Antibody recognition of a Nocardia TetR family regulator

The antibody Fv covered one face of a helix on this TetR family transcriptional regulator, the strand and loop that followed it, the start of the next helix and the C-terminal residue. That surface mixed small hydrophobic patches with glutamines and glutamates. All structures and binding outcomes here were computed, and none was measured in an assay.

Target: MSALWPAIKATPERQVRTLEATIAALRRRWDGRADCVADPAVSALFRDLDTEVAAYLQLCAERSQTQWIEPVEAIAAYVVAVMQGTILRWLADCDDETTLVVFDDLVSTLTTKAVDL

Starting antibody: VH: EVQLQESGPSLVKPSQTLSLTCSVTGDSVTSGYWSWIRKFPGNKLEYMGYINKSGSAYYHPSLKSRISITRDTSKNQYYLQLNSVTTEDTATYYCASYITDVWGAGTTVTVSS VL: DIVLTQSPATLSVTPGDSVSLSCRASQSVFSALHWYQQKSHESPRLLIKYASYRDSGIPSRFSGSGSGTDFTLSINSVETEDFGMYFCQQNFLSPLTFGGGTKLEIK

A model of the two together, with the target as the first chain:
Amino acid sequence: MSALWPAIKATPERQVRTLEATIAALRRRWDGRADCVADPAVSALFRDLDTEVAAYLQLCAERSQTQWIEPVEAIAAYVVAVMQGTILRWLADCDDETTLVVFDDLVSTLTTKAVDL
Amino acid sequence: EVQLQESGPSLVKPSQTLSLTCSVTGDSVTSGYWSWIRKFPGNKLEYMGYINKSGSAYYHPSLKSRISITRDTSKNQYYLQLNSVTTEDTATYYCASYITDVWGAGTTVTVSS
Amino acid sequence: DIVLTQSPATLSVTPGDSVSLSCRASQSVFSALHWYQQKSHESPRLLIKYASYRDSGIPSRFSGSGSGTDFTLSINSVETEDFGMYFCQQNFLSPLTFGGGTKLEIK
């Protein structure tokens, strides 16, 4: 399970595309609207990304003969949220050190959510 | 050793709220993820939802408008409420750990007038 | 929703026979597939987790195999206590779903 770092590194292009779509959708909505109305296209991008991360987490658990003690779909959404926020911040400040610290903390957190089979 | 036991009424009238309790022993209700699962006549099983370590719940989409899963940490119990029941909610209700290695004995609830 | 289709619906065997029960998923669940036994008037019992791992205390005559969409529960030399219902369940994506079950009965 501690080998989840490759999963975090494997999707940077997908992460950037998802951020671009999200920012575009937010700009269209932020213009004075009080209600949160889901954008079907952007929602689908997040569902796809969550599912892809969930699949990778499941494969990592299989390789390490461990099981997730929390719902893998919820863990995936947490991972995606951290990755998106970290990438957004890195694009703004180019701070490699903070980016690596955040990803190391993410990996450490994930290991607490798995136990041996 | 973790043990789970359901309790609650065996008969509920249509349109009323079904309320069940799961008593947890051998572990804290805050140390794990805890589920409600039901079995209909005809041997169909449905995963209804779970409550996580912080007390937040997930629900099956078909039940989301009328289900609530909560807990009481001082009693080490978690609960199911299902509003506006119909005869189609007649089932045996189980509490179980999220990874489903521990199940309660089950409680049969009939919805009938 | 991920649909799990179990076959056959009923399997009639004599004690001592070896059998295989099938579970097919409508999309890949990887190895996040569990098998349960339920006898009359009992709660479900976890037999096999993650396609192939026996839960603690489960006899070695039970084994599981498969990944992706096609899964098999095998019982070598069925014993009289093995008759009852068998369910598969996927634990990959919400909503978590169960198969319709296979009834293992005496011939």

Numbering ran sequentially along each chain, without an antibody scheme. Antibody residues are labelled heavy-chain or light-chain, and all others are the target's. Each variant was built on and compared with the baseline, the best design up to that point.

1. Heavy-chain Y33H was combined with light-chain S31T, N91I and S94D. The tyrosine had hydrogen-bonded to E70 and lain against P71, the serines had bonded to E62 and E73 respectively, and the asparagine had grazed V72. The variant was predicted to weaken binding greatly. No reliable pose emerged, but aspartate beside E73 may have introduced repulsion.

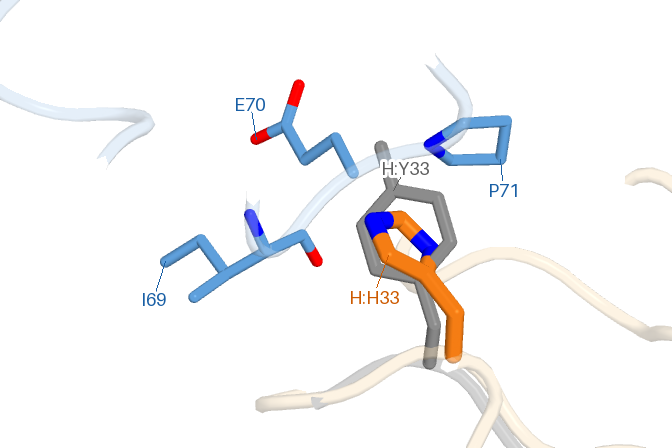
Heavy-chain Y33H near E70 and P71, with the old side chain gray, the new one orange and target residues blue. The close-ups each come from a single predicted structure, whose polar contacts are dashed; the text counts only contacts that most of the models share.

2. Heavy-chain Y33A removed the ring lying on E70 and P71, while light-chain L93T replaced a leucine touching E73. Predicted binding fell sharply. The pose was uncertain, though losing a broad packing surface was a plausible cause.

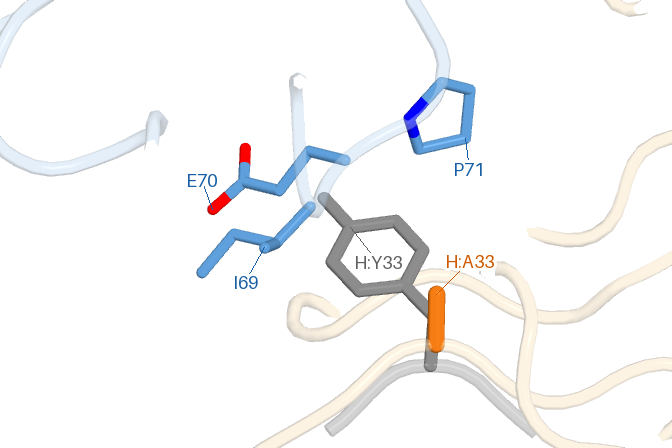
Heavy-chain Y33A beside I69, E70 and P71.

3. Heavy-chain Y33W enlarged that same ring, and light-chain Y50F removed the hydroxyl from a CDR-L2 tyrosine contacting Q67 and L117. Predicted binding was essentially unchanged, so the baseline stood. Tryptophan still covered E70 and P71 without the hydrogen bond, suggesting that the ring mattered more than the hydroxyl. Phenylalanine kept only L117.

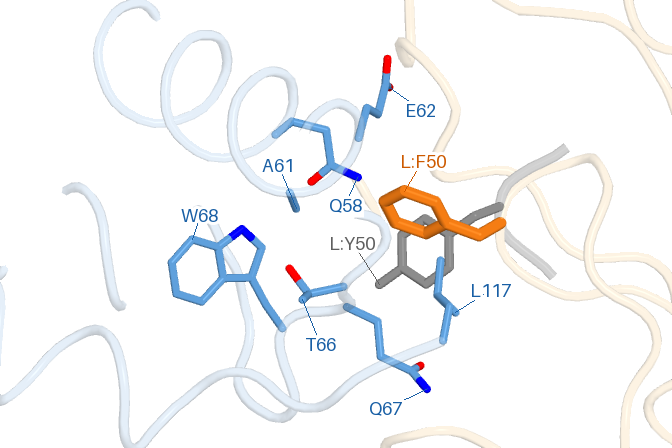
Light-chain Y50F among Q58, Q67 and L117.

4. Light-chain F30A trimmed a CDR-L1 ring resting on A55 and L59, and light-chain L93M replaced the leucine against E73. The pair was predicted to weaken binding. No dependable pose resulted; alanine was perhaps too short to cover the hydrophobic patch.

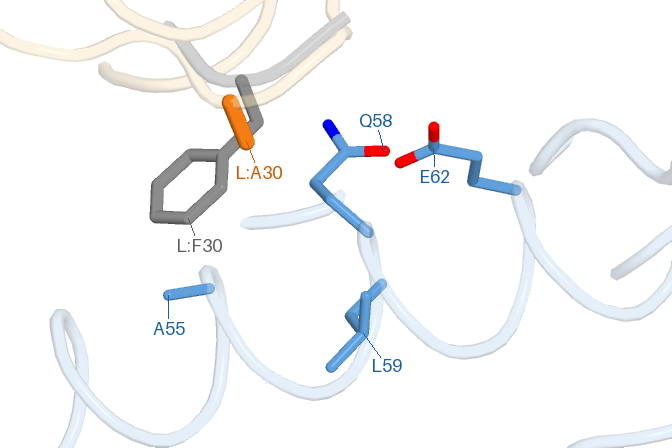
Light-chain F30A opposite A55 and L59.

5. Light-chain S31N replaced the serine bonded to E62, and light-chain L96Y a CDR-L3 leucine with no steady contact. Together they were predicted to strengthen binding, and this became the baseline. Asparagine bonded to Q58 while still touching E62, and tyrosine reached E73 with a hydrogen bond. Longer polar side chains probably found partners previously out of reach, although neither replacement was tested alone.

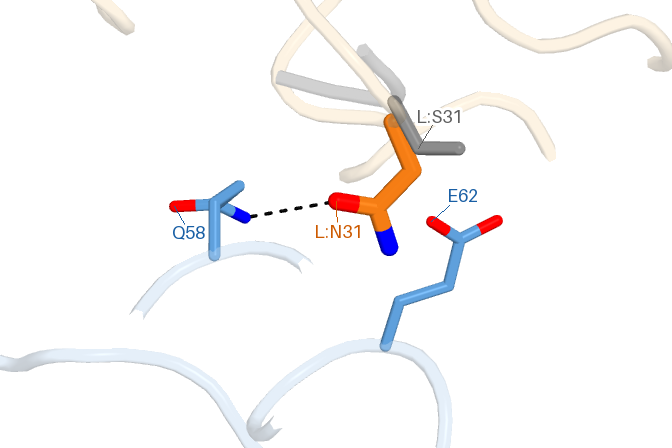
Light-chain S31N with Q58 and E62.

6. Heavy-chain Y33T and Y98N removed rings covering E70 and P71, the latter also touching I69. Light-chain F30T removed the ring on A55, Q58 and L59, and light-chain S94N altered a partner of E73. A large loss of binding was predicted. The heavy-chain threonine kept only P71, the heavy-chain asparagine barely reached the loop, and the light-chain threonine lost L59. Hydrogen bonding to E73 persisted, so reduced packing was the likelier cause.

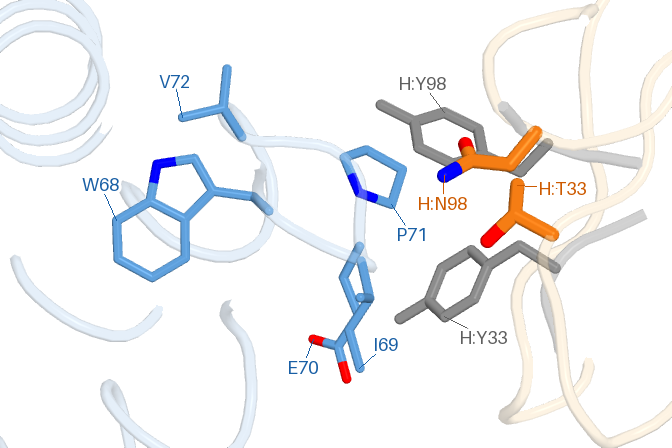
Heavy-chain Y98N and Y33T around I69, E70 and P71.

7. Heavy-chain I99D replaced an isoleucine grazing Q67. Light-chain F30T, F92W and Y96F changed, respectively, the ring on A55, Q58 and L59, the ring on A54, A55, Q58 and V72, and the tyrosine bonded to E73. The combination was predicted to weaken binding. Tryptophan kept the old contacts, but aspartate found no partner, threonine only brushed Q58, and phenylalanine touched P71 instead of bonding to E73. A salt bridge from heavy-chain K53 to E70 also vanished. These losses may have added up.

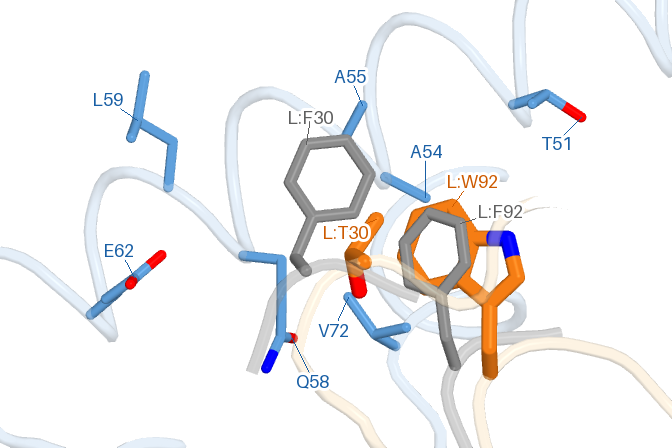
Light-chain F92W and F30T near A54, A55, Q58, L59 and V72.

8. In CDR-H3, heavy-chain Y98F altered the ring on I69, E70 and P71, and I99H the isoleucine near Q67. Light-chain F30V shrank the residue on A55, Q58 and L59, and light-chain Y53H replaced a tyrosine on L117. Stronger binding was predicted, and all four entered the baseline. The heavy-chain histidine hydrogen-bonded to Q67 and the W68 backbone, while the other replacements preserved most packing. Heavy-chain K53 lost its bridge to E70, and light-chain Y96 its bond to E73. Engaging the strand's polar groups plausibly outweighed these losses, but no replacement was isolated.

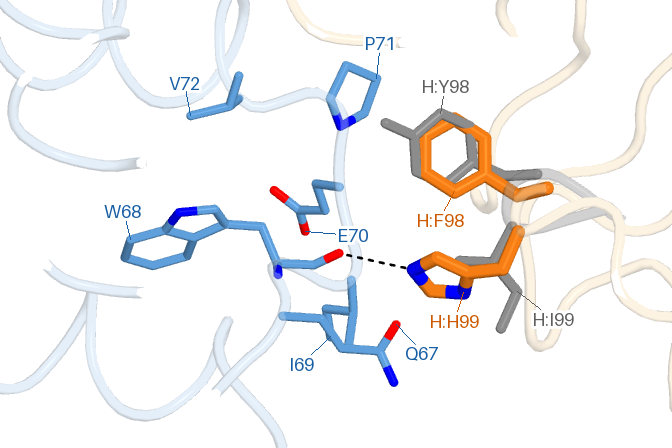
Heavy-chain Y98F and I99H along Q67, W68, E70 and P71.

9. Heavy-chain Y33K and F98L replaced the rings on E70 and P71, light-chain Y50Q the ring on Q67 and L117, and light-chain L93I a leucine skimming T51 and E73. This set was predicted to weaken binding. Lysine formed a salt bridge with E70 but left P71, leucine left E70, and glutamine traded L117 for bonds to Q58 and the T66 backbone. The new polar contacts apparently could not repay the lost aromatic packing.

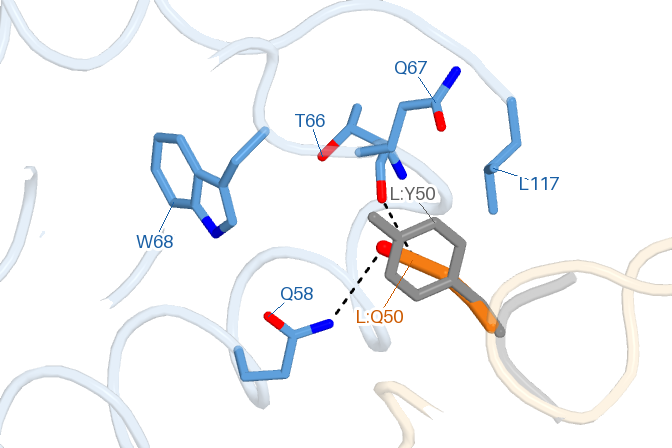
Light-chain Y50Q among Q58, T66, Q67 and L117.

10. Heavy-chain H99T removed the histidine bonded to Q67 and W68. Light-chain N31H, F92E and Y96R replaced the partner of Q58, the ring on A54, A55 and V72, and a tyrosine grazing P71 and E73. Binding was predicted to weaken severely. No trustworthy pose was obtained, but glutamate would be expected to suit that hydrophobic patch poorly.

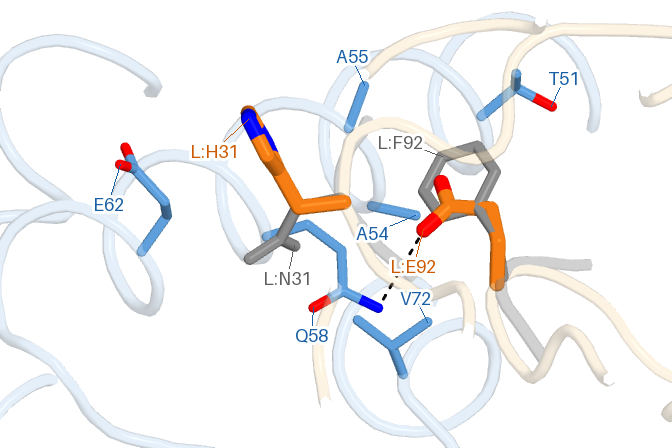
Light-chain F92E and N31H near A54, A55, Q58, E62 and V72.

11. Heavy-chain Y33N removed a ring from E70 and P71, and light-chain V30L lengthened the residue on A55, Q58 and L59. Much weaker binding was predicted. Asparagine retained only P71, leucine lost A55, and heavy-chain F98 slipped off E70. New hydrogen bonds elsewhere seemingly failed to offset the poorer fit.

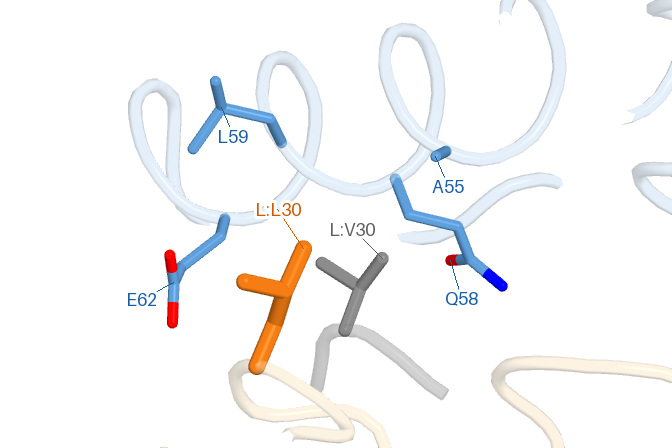
Light-chain V30L against A55, Q58 and L59.

12. Light-chain F92A removed the ring on A54, A55 and V72, and light-chain Y96F altered the tyrosine grazing P71 and E73. The pair was predicted to weaken binding markedly. Alanine barely reached V72, phenylalanine only brushed E73, and light-chain V30 lost A55. Since the tyrosine had made little contact, uncovering the helix was the more probable cause.

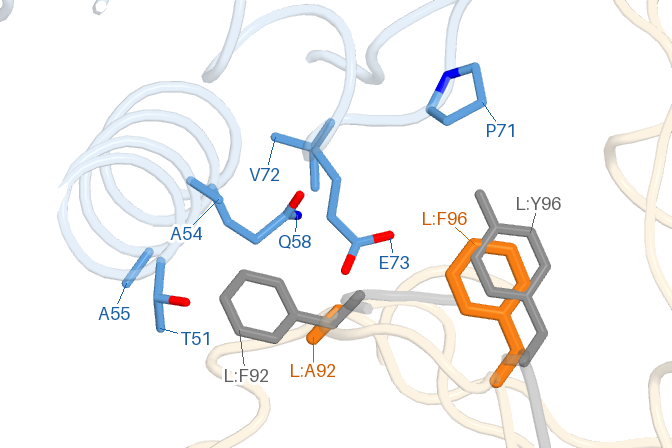
Light-chain F92A and Y96F near A54, A55, V72 and E73.

13. Light-chain N31D changed the residue contacting Q58 and E62, and light-chain S94T the one bonded to E73. Predicted binding held level, and neither was adopted. Aspartate kept the Q58 bond despite lying near the like-charged E62, and threonine kept the backbone and side-chain bonds to E73. Preserved hydrogen bonding probably explained the tolerance.

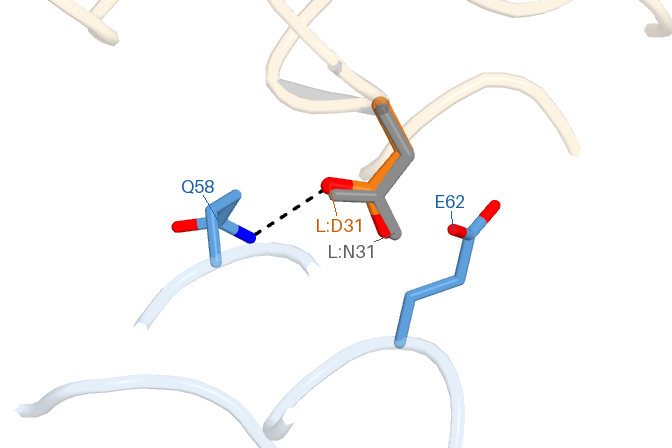
Light-chain N31D beside Q58 and E62.

14. Light-chain Y50I replaced the ring on Q67 and L117, and F92W the ring on A54, A55 and V72. Light-chain L93N and Y96W changed residues at the fringe of E73. The prediction was for weaker binding. The tryptophans packed against the helix and P71 respectively, but isoleucine barely reached L117, and light-chain V30 lost A55 and L59. The added bulk may have displaced neighbouring contacts.

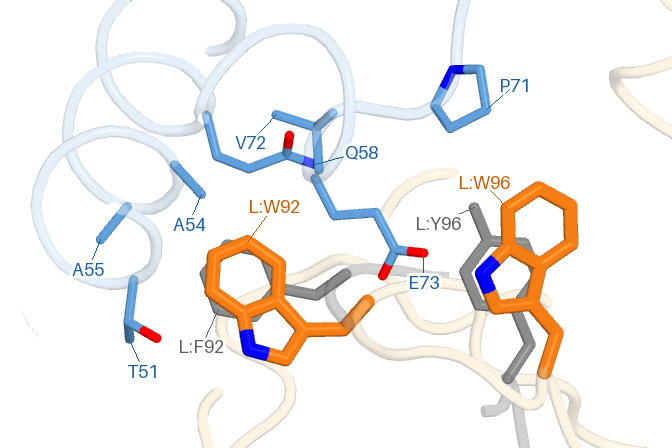
Light-chain F92W and Y96W near A54, A55, Q58, P71 and V72.

15. Heavy-chain Y33R replaced the ring on E70 and P71. Light-chain V30I, L93R and S94A changed the residue on A55, Q58 and L59, the leucine skimming T51 and E73, and the serine bonded to E73. These too were predicted to weaken binding. Isoleucine and the heavy-chain arginine kept the old packing. The light-chain arginine bonded to T51 but approached R47, and alanine held E73 only through its backbone. Repulsion and the missing hydroxyl may both have contributed.

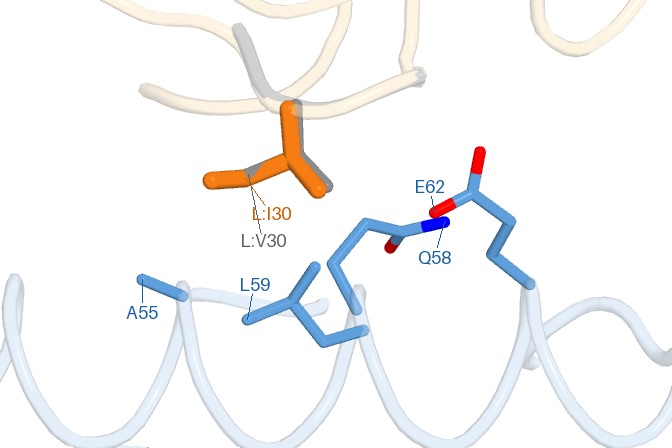
Light-chain V30I against A55, Q58 and L59.

16. Heavy-chain Y50M replaced a CDR-H2 ring on P71, and light-chain Y96N the tyrosine grazing P71 and E73. No appreciable change in binding was predicted, and the baseline remained. Methionine still touched P71, whereas asparagine made no steady contact, suggesting that neither position needed a ring in this setting.

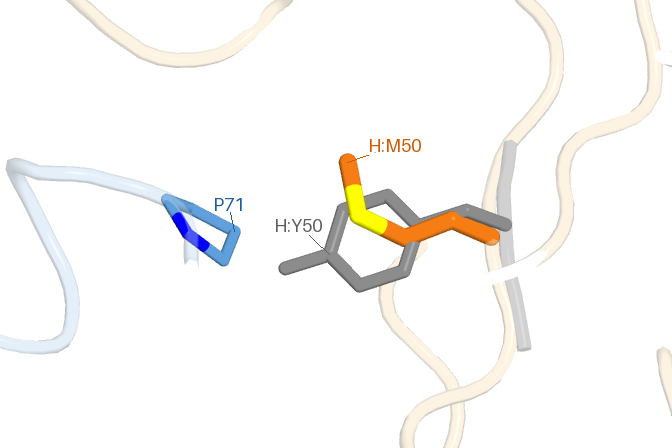
Heavy-chain Y50M next to P71.

The best design was variant 8, carrying heavy-chain Y98F and I99H with light-chain F30V, S31N, Y53H and L96Y. It was predicted to bind far more strongly than the starting antibody, with moderate confidence in the modelled interface.

Final antibody: VH: EVQLQESGPSLVKPSQTLSLTCSVTGDSVTSGYWSWIRKFPGNKLEYMGYINKSGSAYYHPSLKSRISITRDTSKNQYYLQLNSVTTEDTATYYCASFHTDVWGAGTTVTVSS VL: DIVLTQSPATLSVTPGDSVSLSCRASQSVVNALHWYQQKSHESPRLLIKYASHRDSGIPSRFSGSGSGTDFTLSINSVETEDFGMYFCQQNFLSPYTFGGGTKLEIK

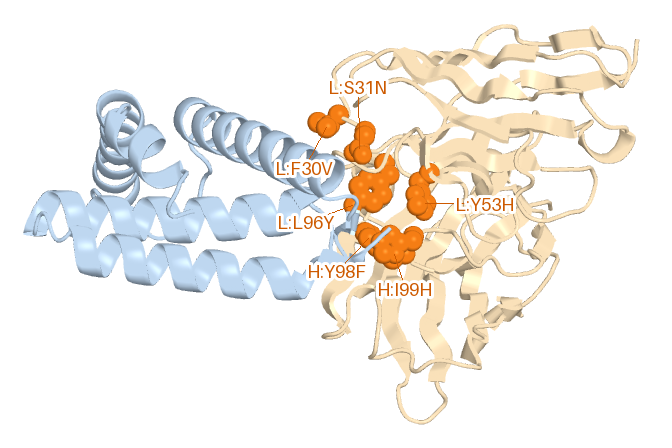
The final complex, with the target pale blue, the antibody pale orange and side chains differing from the start as orange spheres.

Because replacements always came in groups, individual preferences remained inferences. The predictions favored broad rings over E70 and P71: tyrosine or tryptophan at heavy-chain 33 and phenylalanine at heavy-chain 98. On the helix they favored phenylalanine at light-chain 92 and a compact hydrophobic residue such as valine at light-chain 30, while L117 suited a ring at light-chain 50. The favored polar partners were histidine at heavy-chain 99 for Q67 and the W68 backbone, asparagine or aspartate at light-chain 31 for Q58, and serine or threonine at light-chain 94 for E73. The predictions argued against stripping the central rings to small or polar residues, exchanging their packing for a salt bridge, crowding CDR-L3 with tryptophans, or placing arginine near R47.